Interviewer: A lone tryptophan sits among the cysteines at this site. The target is a protein called Cysteine-rich VLP, with this sequence: MSERKRNPQQSIRAHCLWCMGGSSQLVRECLDENCSLFQLRGPNSDEAERVCIRAIRRYCLACTVGDRQAIRACPEKECVLRPYRFGVHPRTIKRRKKRQIEKSHLMLPGM

The starting design is a 75-residue minibinder: QRHTYNFTIPYSKSTNEPFDLEVEVEEDGNGEIYIRIKVIKKGRIIRRHPMYFRGKISVKDAVEKSLDFIIARLQ

This is the structural model for those sequences.
Amino acid sequence: MSERKRNPQQSIRAHCLWCMGGSSQLVRECLDENCSLFQLRGPNSDEAERVCIRAIRRYCLACTVGDRQAIRACPEKECVLRPYRFGVHPRTIKRRKKRQIEKSHLMLPGM
Amino acid sequence: QRHTYNFTIPYSKSTNEPFDLEVEVEEDGNGEIYIRIKVIKKGRIIRRHPMYFRGKISVKDAVEKSLDFIIARLQ
């Protein structure tokens, strides 16, 4: 909440810097080609927002060992990827929740 | 509750150099386990990775799965 909103690309770069102890050189030299963020880690990445958001969800799936419920319940409020953990933009989540509250208290698909 | 475990792993893709893993484990009041892995070479953090286990799993098993994960990713 206190942090300015980063777009998905900025969040990936901030995360990769955190991942590498703050070193942009180590981010560039990352050897983890199986990480969903690998191709998006660089400062010159200009991939579409949708691609970045999907990669973030895949990263969160790896973090939770494939447990989708754990992604929803993720306790790490300071993680810069957290706003995008569902693979959709946060404003989409707000719209879906608002509609859900108006109709019922439960919805699984479309979170 | 929070505990830290330290490991030295005989791994290097190119140099046969070992590295250290510092694994911080936090278990909350619901039995959920959050793990923060630090990969350390020559006293410097060169990589971090979080792991989160929500299901019924022992701390030992969570640490072992996390070690297997990070070692495979450092190939």

How do the two meet?

Designer: The binder's fourth strand runs past that tryptophan and makes backbone hydrogen bonds to target cysteines, while its third strand and helix add contacts. All structures and outcomes here are computed predictions, not measurements, and real binding may differ.

Interviewer: The first step is R73H in the binder. What happens?

Designer: The predicted effect is negative. R73, on the binder's helix, forms a salt bridge with target D32, and the histidine variant has no reliable bound arrangement. Histidine is shorter and mostly uncharged, so it probably cannot maintain that pairing.

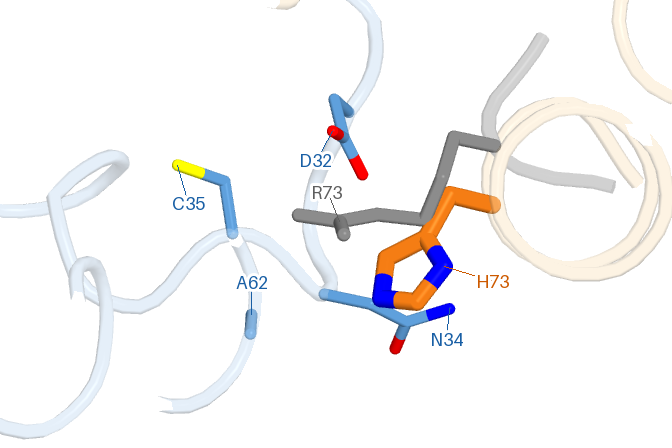
R73H is shown with the old side chain in gray, the new in orange, and target D32, N34, C35 and A62 in blue. Here and below, any dashes link polar atoms that lie close in one sampled model; a bond that most other predictions lack is treated as absent in the text.

Interviewer: What about T4K, P50R and Y52L together?

Designer: The ranking is essentially unchanged, so they are not kept. Binder position 4, on the first strand, makes no lasting contact either way. On the fourth strand, R50 still meets target W18 but trades C63 for C79. L52 keeps the backbone bond to target C63 and contact with T64 and A70, but loses C74 and P75. Binder Q75 also picks up target L31, so gains and losses may cancel.

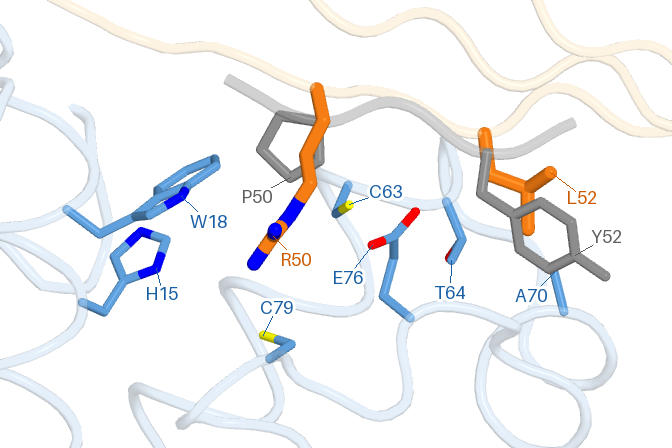
Y52L and P50R are shown with target residues including W18, C63, T64, A70 and C79.

Interviewer: How does M51F fare?

Designer: It ranks worse. M51, on the fourth strand, only grazes target A62, C63 and V65, and with phenylalanine the binder's placement becomes uncertain. A rigid ring may not fit where flexible methionine does.

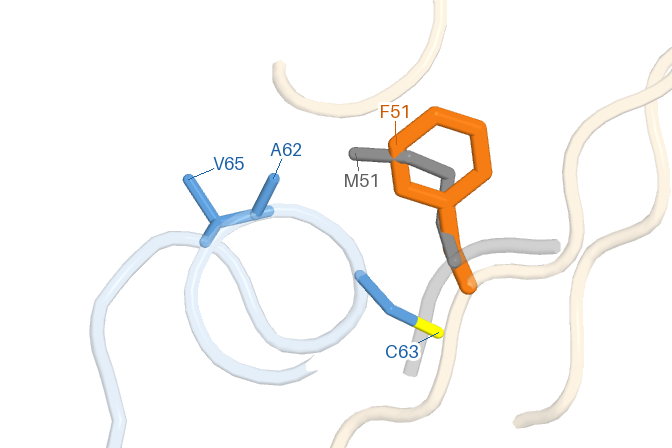
M51F is shown beside target A62, C63 and V65.

Interviewer: And Y34E?

Designer: That substitution has a negative predicted effect. Y34, on the third strand, lies against target E76 and hydrogen-bonds to it, whereas the variant finds no convincing fit. Repulsion between the two glutamates is a plausible cause.

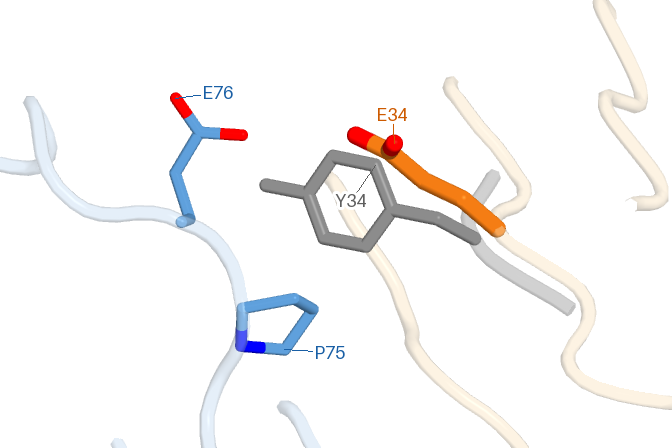
Y34E is shown with target P75 and E76.

Interviewer: What does I46L do?

Designer: The design ranks worse. I46, on the fourth strand, rests on target L26, and leucine leaves the docking in doubt. The two are equally large and similarly hydrophobic, which suggests that branching matters, either for this contact or because isoleucine favors strands.

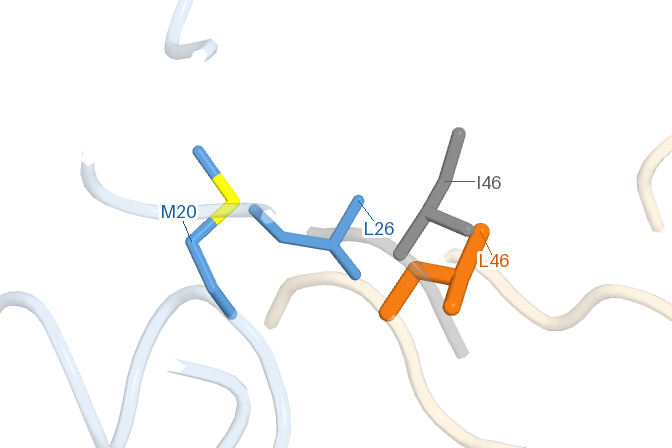
I46L is shown near target M20 and L26.

Interviewer: Where does P50V land?

Designer: It ranks worse than the running best. P50 nestles against target W18 and C63, and no dependable complex emerges with valine. Proline's ring may suit the tryptophan surface, though arginine is tolerated here alongside other substitutions, so proline is not the only option.

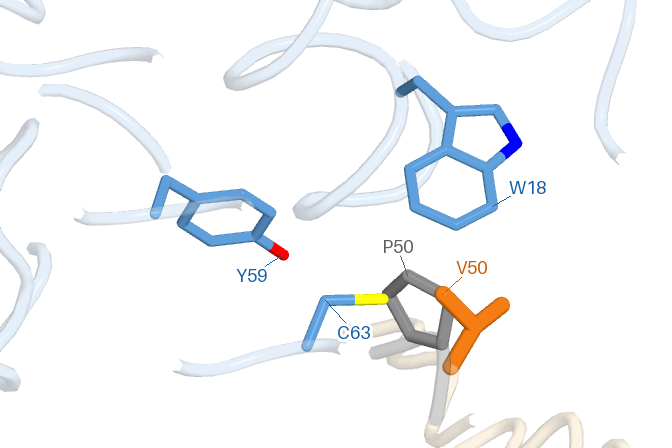
P50V is shown with target W18, Y59 and C63.

Interviewer: What comes of F69M?

Designer: Its predicted effect is negative. F69 reaches from the binder's helix to target A62, and the methionine variant cannot be placed with confidence. A broad ring may cover the small alanine better than a thin, flexible chain.

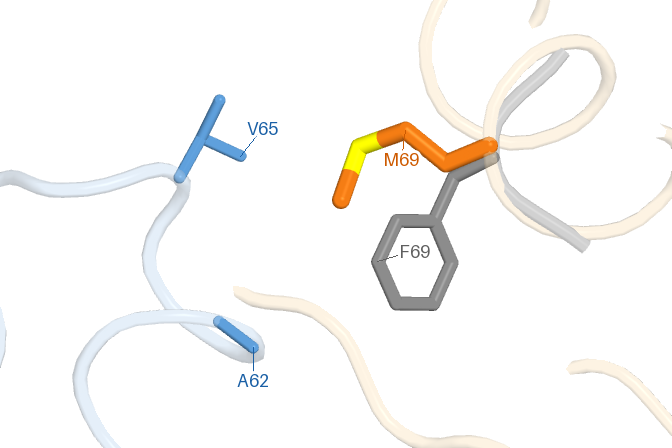
F69M, laid onto the earlier design's pose, is shown with target A62 and V65.

Interviewer: How about Y52Q?

Designer: This ranks worse. Besides its backbone bond to target C63, Y52 spreads over T64, A70, C74 and P75. Glutamine yields no trustworthy pose, perhaps because its amide is a poor match for that largely nonpolar patch.

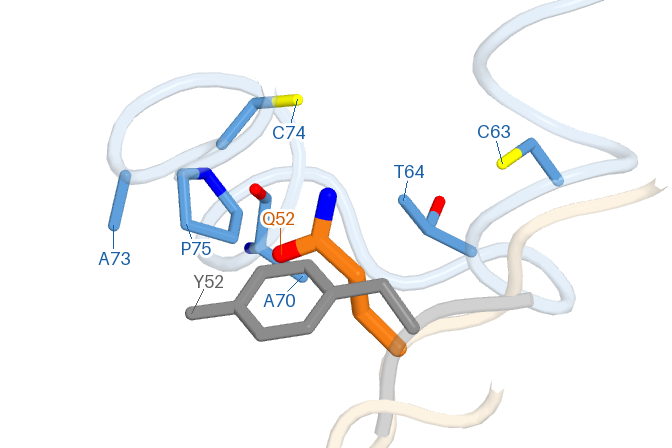
Y52Q is shown with target C63, T64, A70, A73, C74 and P75.

Interviewer: What is the result for R48I?

Designer: A negative predicted effect. R48, on the fourth strand, lies against target W18 and C19, hydrogen-bonds to the W18 backbone and pairs its own backbone with that of C19. With isoleucine the complex is uncertain, possibly because the side chain lacks arginine's reach and hydrogen-bond donors.

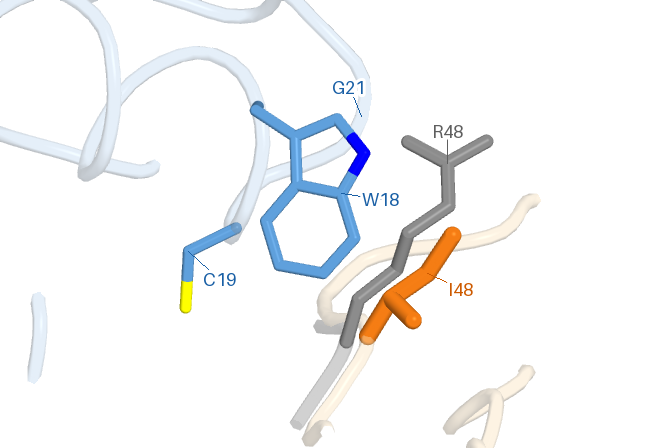
R48I, laid onto the earlier design's pose, is shown with target W18, C19 and G21.

Interviewer: And R48E?

Designer: It also ranks worse. No reliable arrangement replaces arginine's contacts with target W18 and C19. Glutamate reverses the charge and cannot donate a hydrogen bond to a backbone carbonyl, which may be why polarity alone is not enough.

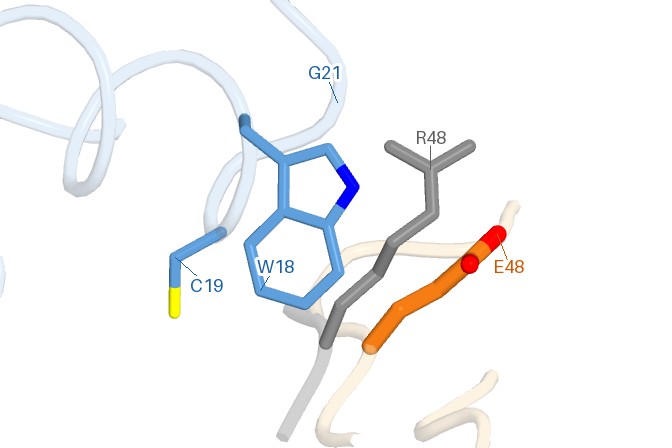
R48E is shown with target W18, C19 and G21.

Interviewer: What happens with Y34S?

Designer: The predicted effect is large and positive, and this becomes the running best. Serine gives up tyrosine's hydrogen bond and packing with target E76 and only brushes P75, so the contacts don't explain the gain. Perhaps a small neutral residue relieves crowding without bringing the charge that glutamate does.

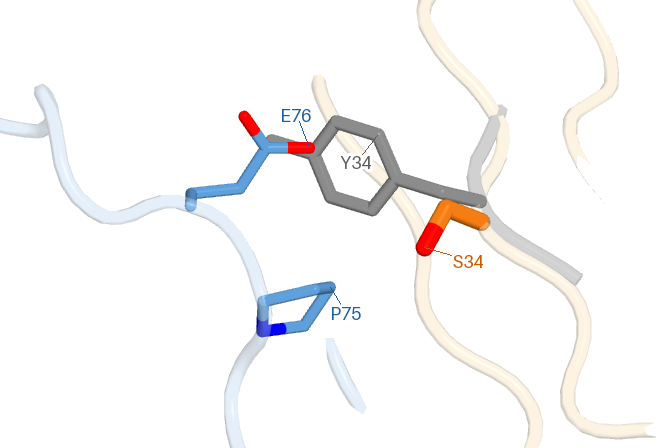
Y34S is shown with target P75 and E76.

Interviewer: With S34 in place, how does H49Q do?

Designer: It ranks far better and is carried forward. On the fourth strand, H49 now presses against target Y59 and C63, while glutamine only skims them. Again, less contact accompanies a better rank. A flexible side chain might let the strand settle more comfortably, but the contacts do not establish that.

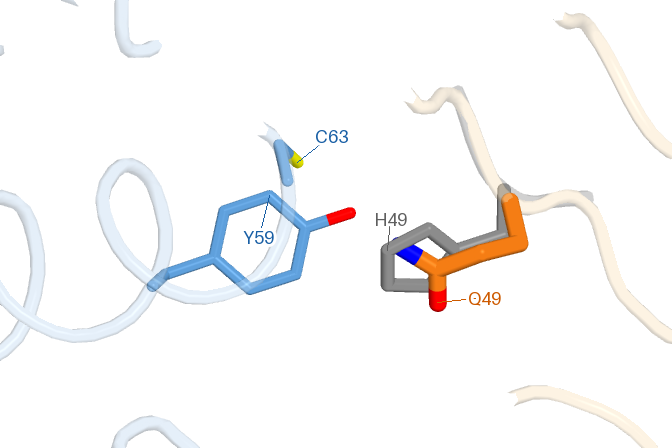
H49Q is shown beside target Y59 and C63.

Interviewer: What does E32F bring?

Designer: The predicted effect is neutral, and the running best stands. Neither side chain at binder position 32, on the third strand, holds a steady contact with the target. A salt bridge appears between binder R54 and target D67 without lifting the rank.

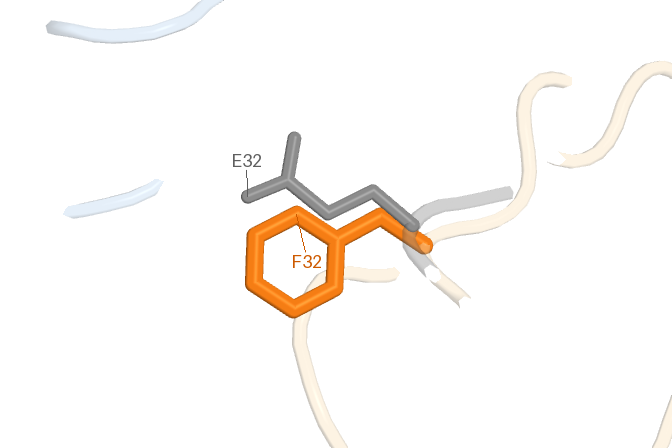
E32F is shown on the binder, with no target residue close enough to be drawn.

Interviewer: How does Y52I compare?

Designer: It ranks far worse. The backbone bond to target C63 survives, but where tyrosine covers T64, A70, A73, C74 and P75, isoleucine reaches only P75. Binder R36 also stops packing against target E76. Since leucine is tolerated in an earlier combination, shape and coverage seem to matter more than hydrophobicity alone.

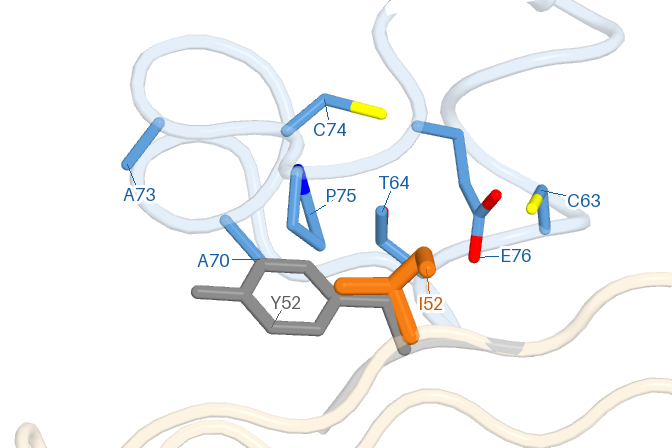
Y52I is shown with target C63, T64, A70, A73, C74, P75 and E76.

Interviewer: What about E27D, E32F and I35V in one step?

Designer: The predicted effect is positive, and all three join the running best. F32 now lies on target A70, A73 and P75, a nonpolar patch suited to a ring. Binder positions 27 and 35, on the second and third strands, have no stable target contact before or after.

Elsewhere, binder R48 gains packing on target C19, binder Y52 shifts from target T64 and A70 toward C63 and E76, and binder R36 loses its packing on E76. E32F alone is neutral, so one or both of the other substitutions may help position the ring.

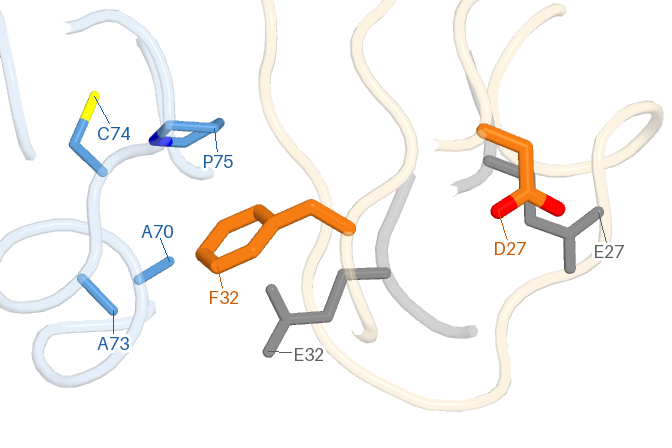
E32F and E27D are shown with target A70, A73, C74 and P75.

Interviewer: And F32Y, R47Y and R54F together?

Designer: They rank far worse. In the running best, F32 covers its nonpolar patch, while R47 and R54 on the fourth strand form salt bridges with target D32 and D67, respectively. R47 also touches target C19, and R54 touches Q69 and A70. The variant has no credible docking. Losing both charges or adding a hydroxyl at the patch could be responsible, but this step cannot separate them.

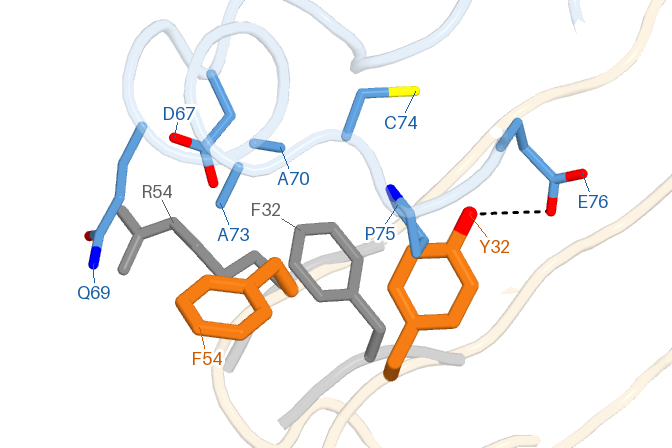
R54F and F32Y are shown with target residues including D67, Q69, A70, A73 and P75.

Interviewer: What follows from I45V, R48H and Q75G?

Designer: A strongly negative predicted effect. On the fourth strand, I45 sits against target G21, whereas valine only brushes M20 and G21. H48 keeps the packing on target W18 and C19 and the backbone pairing, but loses the hydrogen bond to the W18 backbone. Glycine at the binder's tail drops the contact with target L31, and binder Y52 exchanges target C74 for T64. The lost hydrogen bond fits the other results at position 48, though no single substitution can take the blame.

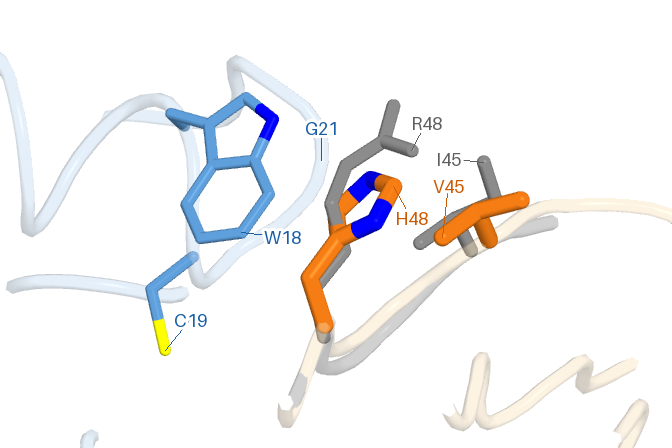
R48H and I45V are shown with target W18, C19 and G21.

Interviewer: How does R54Y turn out?

Designer: It ranks about level with the running best and is not kept. Tyrosine retains arginine's contact with target Q69 and A70 but loses the salt bridge to D67. That bridge therefore looks dispensable, at least with tyrosine in its place.

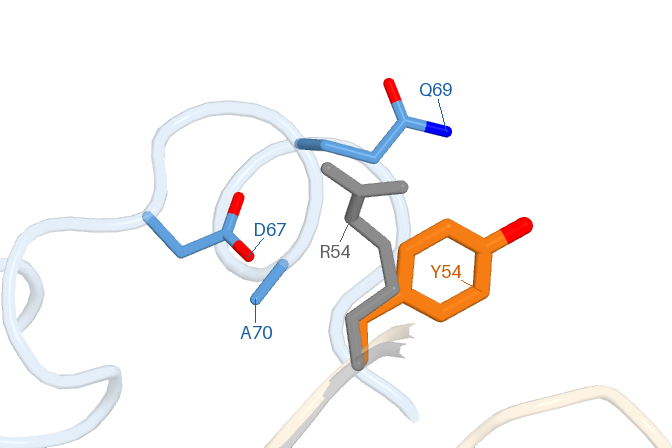
R54Y is shown with target D67, Q69 and A70.

Interviewer: Which design is best overall?

Designer: The one carrying E27D, E32F, Y34S, I35V and H49Q, which ranks far better than the start and has a confidently predicted interface. Its sequence is: QRHTYNFTIPYSKSTNEPFDLEVEVEDDGNGFISVRIKVIKKGRIIRRQPMYFRGKISVKDAVEKSLDFIIARLQ

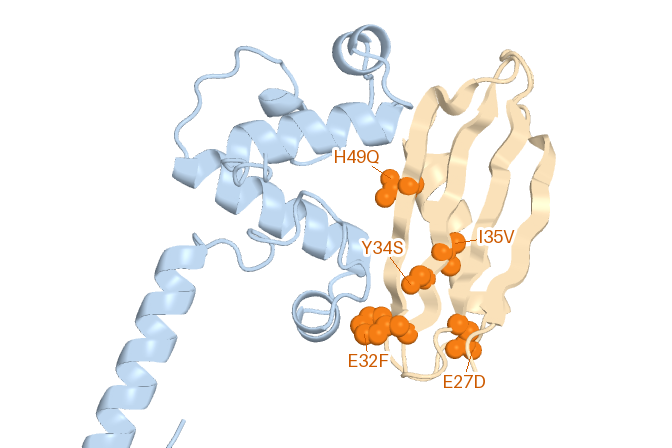
The whole final complex is shown with the target in pale blue, the binder in pale orange, and side chains that differ from the start as orange spheres.

Interviewer: So what does this target want from a binder?

Designer: The predictions favor a strand anchored by backbone hydrogen bonds from binder positions 48 and 52 to target C19 and C63. Along it, they favor arginine at 48 for the target's W18 backbone, tyrosine at 52 for the surface around C74 and P75, isoleucine at 46 for L26, and proline over valine at 50 for W18. On the binder's helix, they prefer phenylalanine at 69 against target A62 and arginine at 73 against target D32. Binder R47 shares that aspartate, though its contribution is not isolated.

The largest predicted gains come from neutral polar residues that touch lightly, serine at binder position 34 and glutamine at 49. Phenylalanine at 32 is favored only in the combination with D27 and V35. The predictions argue against glutamate at 34 facing target E76, phenylalanine at 51, glutamine or isoleucine at 52, and giving up the arginines at 48 and 73.